Student: How does a binder hold on to a surface where greasy leucines and methionines lie beside charges of both signs? That is the problem posed by this site on an ECF-subfamily RNA polymerase sigma-24 subunit from Saprospirales.

The target is: MNPTEFKQTVLPLKDKMFRLALRMLNKREEAEDLVQEALIKLWQQHERLGEVQNLEAWVIRLTKNQCIDKLRGTKNGHKEWKEGLDWADSSPLPDAKTESADTMRKLQKMMERLPENQRLVMHLRDIEGMSYQEVADSLDLPLAQVKINLFRARQAMKNILSFVTPQA

The starting minibinder, 71 residues long, is: NIKLTLAYVIMLLGIILNILSDIRKALEKREREGPTPEIDARIEDSIKRLIEVTETAITYAKEYEKQVRAQ

Tutor: It approaches mainly with two helices, and we can compare variants by setting each against the running best. Every structure and effect here comes from a prediction model, with no binding measurements behind it.

Student: Binder Tyr60, on the second helix, rests against target Met157 and Leu161. I'm tempted to drop Y60M from the panel. Would I miss a better predicted binder?

Tutor: Yes, keep it; it is predicted to bind better and becomes the running best. Met60 touches target Lys158 and Leu161, and binder Thr59 now meets Lys158 too. An aliphatic chain may fit here more easily than a ring.

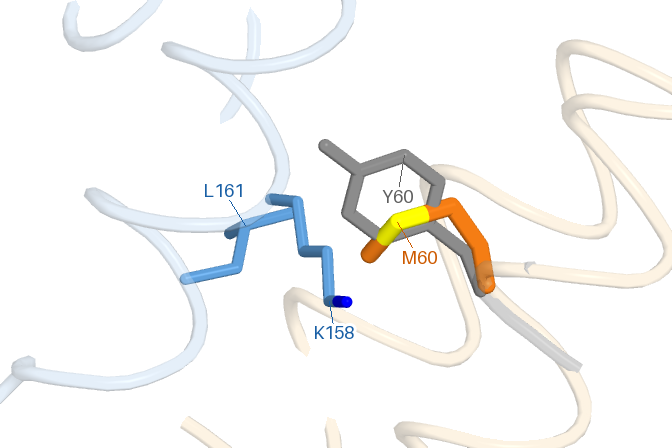
Y60M with the old binder laid onto the new pose, the old side chain gray, the new one orange, and target Lys158 and Leu161 blue. These views use one predicted model apiece and draw its polar contacts as dashes; the text counts only contacts that most of the models share.

Student: Binder Thr56 only grazes target Arg154, while Met60 lies against target Lys158 and Leu161. Up, down, or flat: predicted binding after T56F/M60N?

Tutor: Far down. Phe56 leans on Arg154, but Asn60 hardly reaches Lys158, and binder Gln67 loses its hydrogen bond to the Leu161 backbone. Lost hydrophobic packing is a plausible cause, though the two substitutions aren't separated.

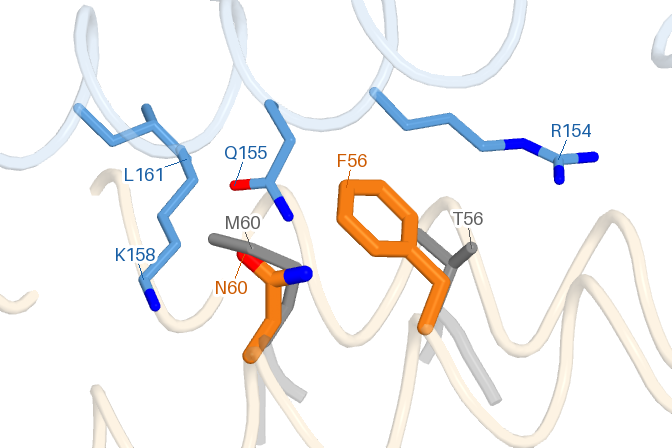
T56F/M60N beside target Arg154, Gln155, Lys158 and Leu161.

Student: Binder Tyr8 nestles against target Leu107, Met157 and Leu161, and binder Arg42 brushes target Glu56. Binder Arg49 touches target Arg125 and Gly129 and hydrogen-bonds to the backbone of Arg125 and Asp126. Should I expect Y8L/R42Y/R49M to boost binding?

Tutor: No, expect a steep decline. The binder can't be placed reliably, so there are no new contacts to read. Shrinking the ring and removing arginine's hydrogen bonds could both contribute.

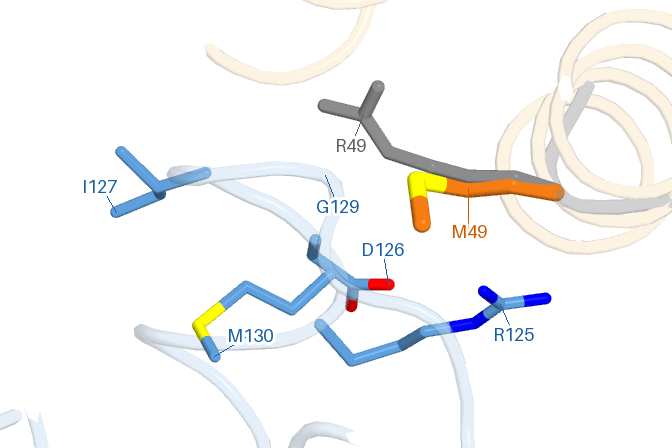
R49M laid onto the earlier design's pose, near target Arg125, Asp126 and Gly129.

Student: Binder Thr56 skims target Arg154, binder Thr59 touches target Lys158, and binder Lys66 has no steady partner. If I drop T56N/T59E/K66R, do I miss a predicted improvement?

Tutor: Yes, keep it; modelled binding improves, and all three substitutions carry forward. Asn56 settles against Arg154, Glu59 adds a salt bridge to Lys158, and Arg66 just reaches target Ser162. Binder Val53 also meets target Asp126. The new charge pair may help, but its share isn't isolated.

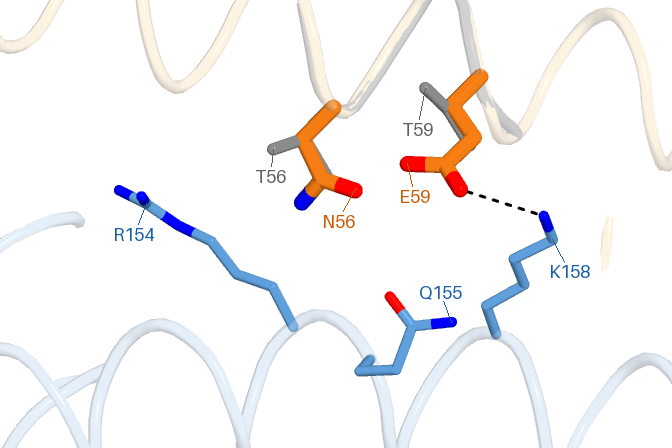
T56N/T59E facing target Arg154, Gln155 and Lys158.

Student: Binder Arg42 now pairs with target Glu134. Binder Arg49 touches target Gly129 and the like-charged Arg125, and bonds to the Asp126 backbone. Binder Glu52 salt-bridges target Arg125 and Arg154 and hydrogen-bonds to Tyr132. Is predicted binding up, down, or flat after R42K/R49P/E52K?

Tutor: Sharply down, with a different pose. Lys42 has no lasting contact, Pro49 meets target Lys158, and Lys52 meets target Ser162. Proline probably strains the helix, and two arginines would repel a lysine left in the old position.

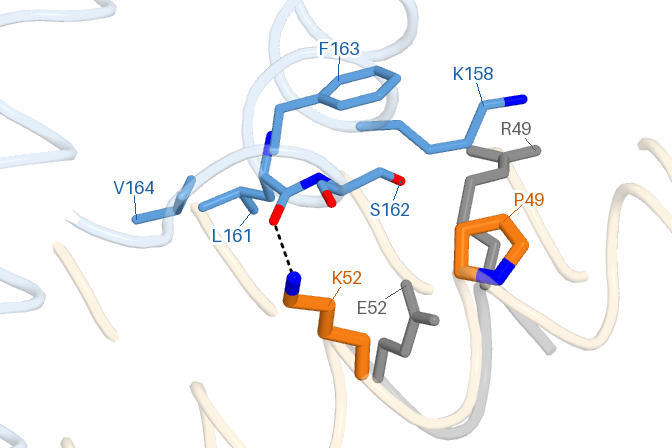
R49P/E52K with the old binder laid onto the new pose, near target Lys158, Leu161 and Ser162.

Student: Binder Asn1 grazes target Val164, binder Met11 touches target Met111, and binder Arg49 still holds target Arg125, Asp126 and Gly129. Should I expect a boost from N1D/M11W/R49A?

Tutor: No, expect a large decline. Trp11 spreads across target Met104, Met111, Met122 and Ile127, but Asp1 only brushes target Val164 and Thr165, and Ala49 scarcely meets Arg125. The extra packing may not repay the loss at position 49, although any of the three could be costly.

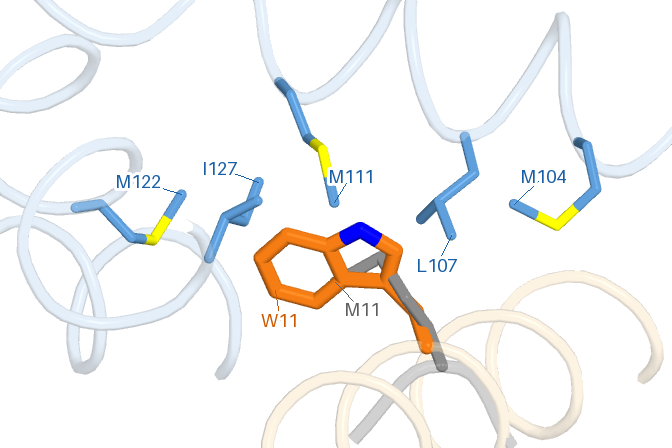
M11W among target Met104, Met111, Met122 and Ile127.

Student: Binder Asp45 pairs with target Arg125 and touches Ser131. Binder Glu59 pairs with target Lys158, and binder Glu63 hydrogen-bonds to target Ser162. Would dropping D45G/E59D/E63D cost me a better predicted binder?

Tutor: No, drop it; computed binding falls a long way. Asp59 keeps its salt bridge, but Gly45 holds nothing and Asp63 loses the hydrogen bond. The links from binder Arg42 to target Glu134 and binder Gln67 to target Leu161 also go. Shorter reach and glycine's tendency to loosen helices may both matter.

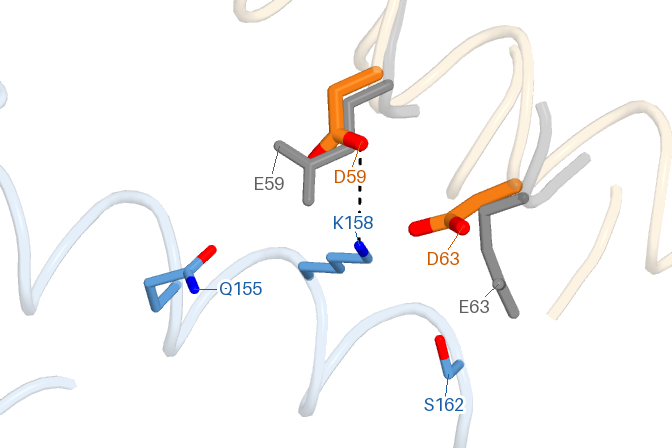
E59D/E63D beside target Gln155, Lys158 and Ser162.

Student: Binder Lys48 lightly touches target Arg125 and Tyr132, and binder Arg49 bonds to the target's Asp126 backbone while sitting close to Arg125. Up, down, or flat: modelled binding after K48Q/R49H?

Tutor: Up, making this the running best. Gln48 has no steady contact. His49 lies against Arg125 and Asp126, hydrogen-bonding to the Arg125 backbone and to Asp126. Binder Ile15 gains contact with Asp126 as Val53 loses it, and binder Glu52 settles against Tyr132. Together, the substitutions plausibly ease repulsion near Arg125 while preserving hydrogen bonding.

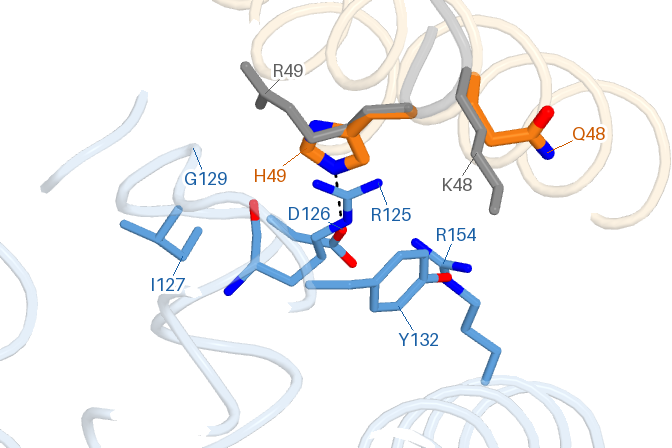
K48Q/R49H with target Arg125, Asp126, Gly129 and Tyr132.

Student: Binder Arg42 salt-bridges target Glu134, while binder Ala70 has no regular contact. Should I expect R42L/A70G to strengthen binding?

Tutor: No, expect a decline. Neither new residue engages the target. The missing salt bridge is a reasonable suspect, though glycine could also fray the helix end.

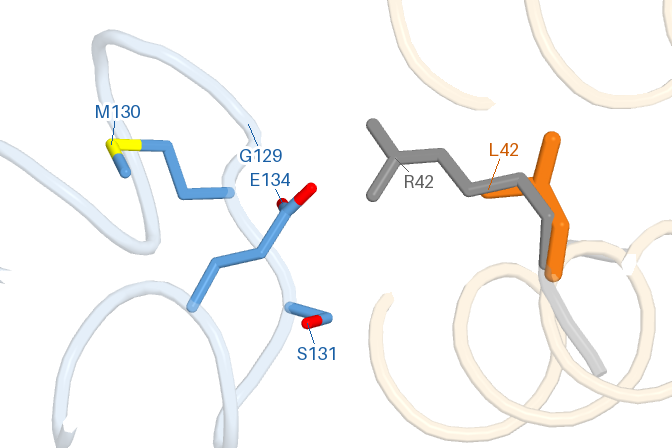
R42L near target Met130, Ser131 and Glu134.

Student: Binder Ile15 touches target Asp126, binder Asp45 holds target Arg125 and Ser131, and binder Glu63 bonds to target Ser162. I'm inclined to drop I15T/D45L/E63D. Would I miss a predicted gain?

Tutor: No, drop it; predicted binding is far weaker. No trustworthy pose emerges to explain why. Like the earlier design that changed both Asp45 and Glu63, it fares badly, suggesting that at least one of them matters.

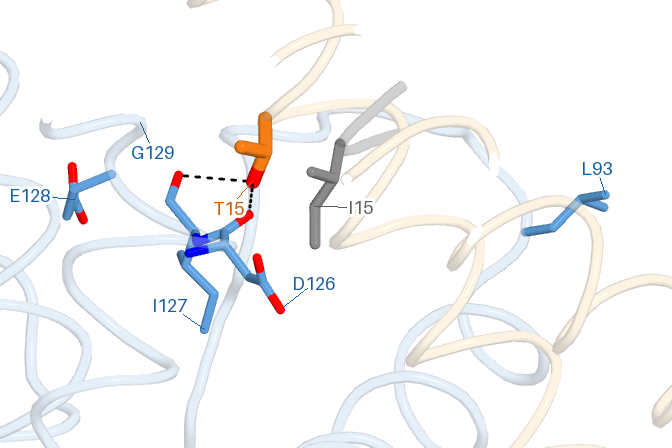
I15T near target Leu93, Asp126 and Ile127.

Student: Binder Lys3 only skims target Thr103. Is computed binding up, down, or flat after K3A?

Tutor: Flat, so Lys3 stays. Ala3 skims Thr103 too, suggesting that the long side chain adds little. Binder Glu52 loses its salt bridge to target Arg125, which the local contacts don't explain.

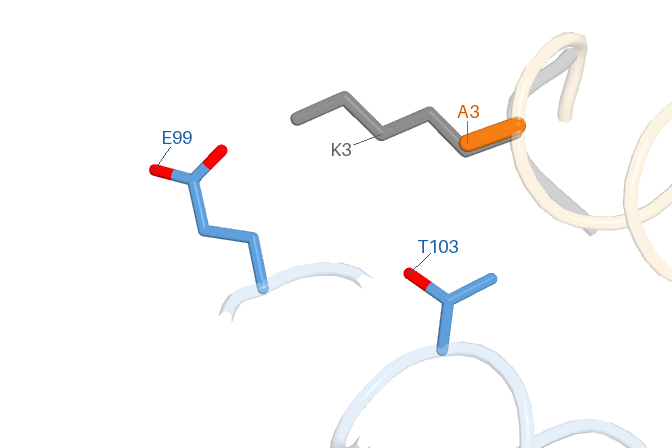
K3A beside target Glu99 and Thr103.

Student: Binder Met11 now touches target Leu93 and Met111, and binder Asn56 rests on target Arg154. Should I expect M11F/N56I to boost binding?

Tutor: No, expect no real change, and the running best stands. Phe11 keeps Met111 and trades Leu93 for target Ile127, while Ile56 still meets Arg154. This looks like an exchange of comparable packing.

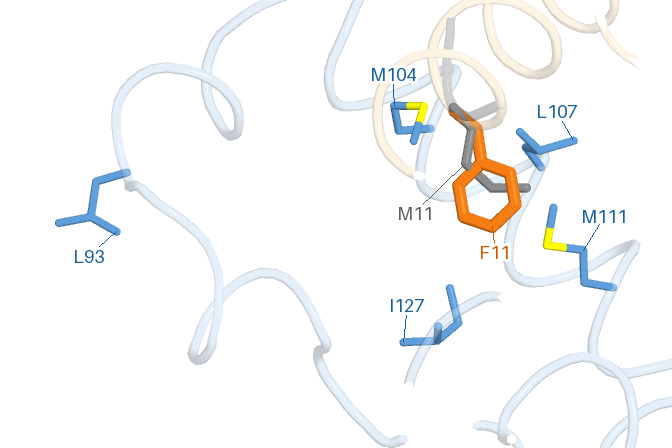
M11F among target Leu93, Met111 and Ile127.

Student: Binder Met11 and Asn56 start with those same partners, and binder Thr54 has none. Would leaving out M11Y/T54V/N56D mean missing a better predicted binder?

Tutor: No, it is predicted to bind about the same and isn't carried forward. Tyr11 touches target Met111 and Ile127, and Val54 makes no steady contact. Asp56 gains a salt bridge to target Arg154 as binder Glu52 loses its own, so the acids may simply compete for one partner.

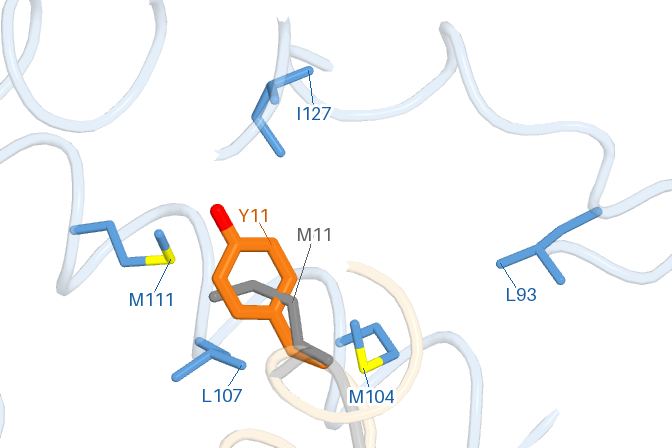
M11Y among target Leu93, Met111 and Ile127.

Student: Binder His49 hydrogen-bonds to target Asp126 and the Arg125 backbone. Up, down, or flat: predicted binding after H49E?

Tutor: Far down. Glu49 salt-bridges target Arg125 and Arg154 and bonds to Tyr132, but lies near the negative Asp126, and the pose shifts. Binder Asp22 picks up Arg125, binder Asp45 leaves target Arg125 and Ser131 for Lys147, and binder Met11 loses target Met111. The new salt bridges apparently can't offset the repulsion and displacement.

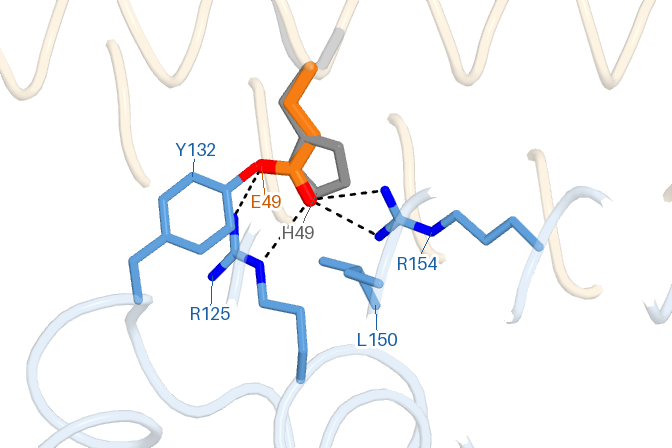
H49E with the old binder laid onto the new pose, beside target Arg125, Tyr132 and Arg154.

Student: Binder Ala70 has no lasting contact with the target. Should I expect a boost from A70S?

Tutor: No, expect about the same binding, so Ala70 stays. Ser70 finds no partner either, which probably explains the indifference, although binder Glu52 loses its salt bridge to target Arg125.

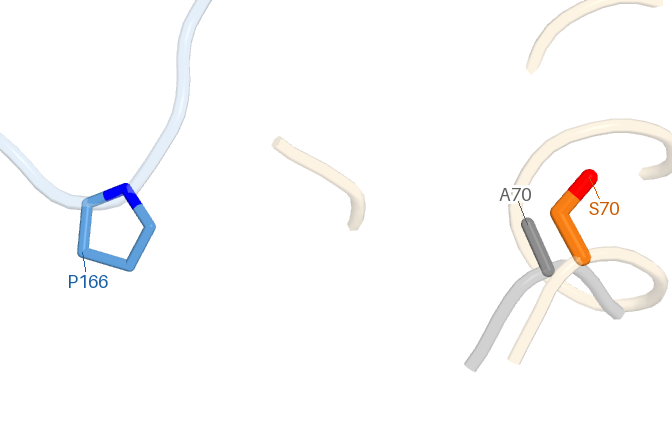
A70S with target Pro166.

Student: Binder Met60 lies against target Lys158 and Leu161. I'm tempted to drop M60I. Would I lose a predicted improvement?

Tutor: No, modelled binding is about level, and Met60 stays. Ile60 retains only Lys158. Binder Glu59 loses its packing against that lysine, while binder Arg42 gains a salt bridge to target Glu56. Either aliphatic side chain seems acceptable here.

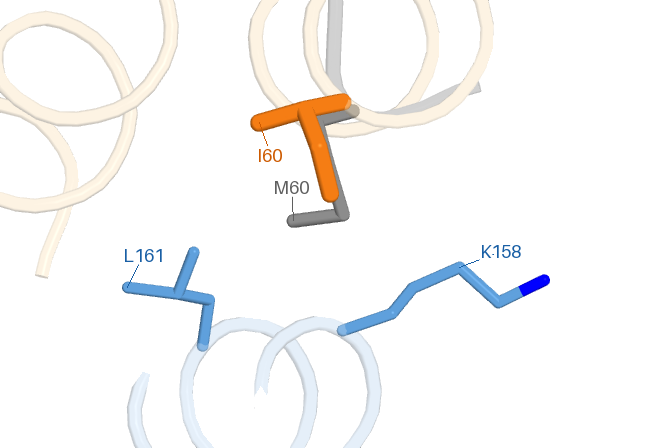
M60I beside target Lys158 and Leu161.

Student: Which design comes out best overall?

Tutor: The one carrying K48Q/R49H/T56N/T59E/Y60M/K66R. It is predicted to bind far better than the start, with a confidently modelled interface.

Its sequence is: NIKLTLAYVIMLLGIILNILSDIRKALEKREREGPTPEIDARIEDSIQHLIEVTENAIEMAKEYERQVRAQ

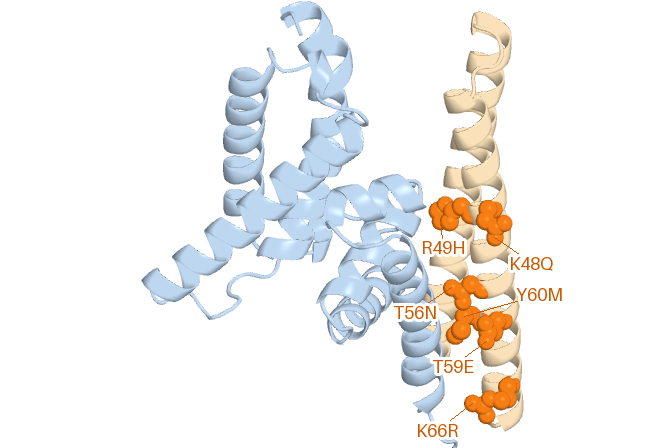
The whole final complex, with the target pale blue, the binder pale orange, and side chains that differ from the start as orange spheres.

Student: So what does this target want from a binder?

Tutor: On the first helix, the predictions favor a hydrophobic face. Binder Leu4 and Tyr8 cover the patch around target Leu107, binder Met11 meets target Leu93 and Met111, and binder Ile15 rests on target Asp126. Phenylalanine and tyrosine appear tolerated at position 11, in the combinations tried.

On the second helix, they favor well-placed polar groups: binder Arg42 for target Glu134, binder Asp45 and Glu52 around target Arg125, and glutamates at binder positions 59 and 63 for target Lys158 and Ser162. Histidine suits position 49, hydrogen-bonding to target Arg125 and Asp126 with a neutral Gln48 beside it. Position 60 does well with methionine or isoleucine, and binder Gln67 bonds to the target's Leu161 backbone. Binder positions 3, 56 and 70 look more forgiving.

The predictions most clearly disfavor glutamate at position 49. With less certainty, because the substitutions come in groups, they also argue against proline or glycine within the second helix, reversing the charge at 52, shrinking Tyr8, and removing or shortening the contacting acids. An added salt bridge is expected to help only if the rest of the interface stays in place.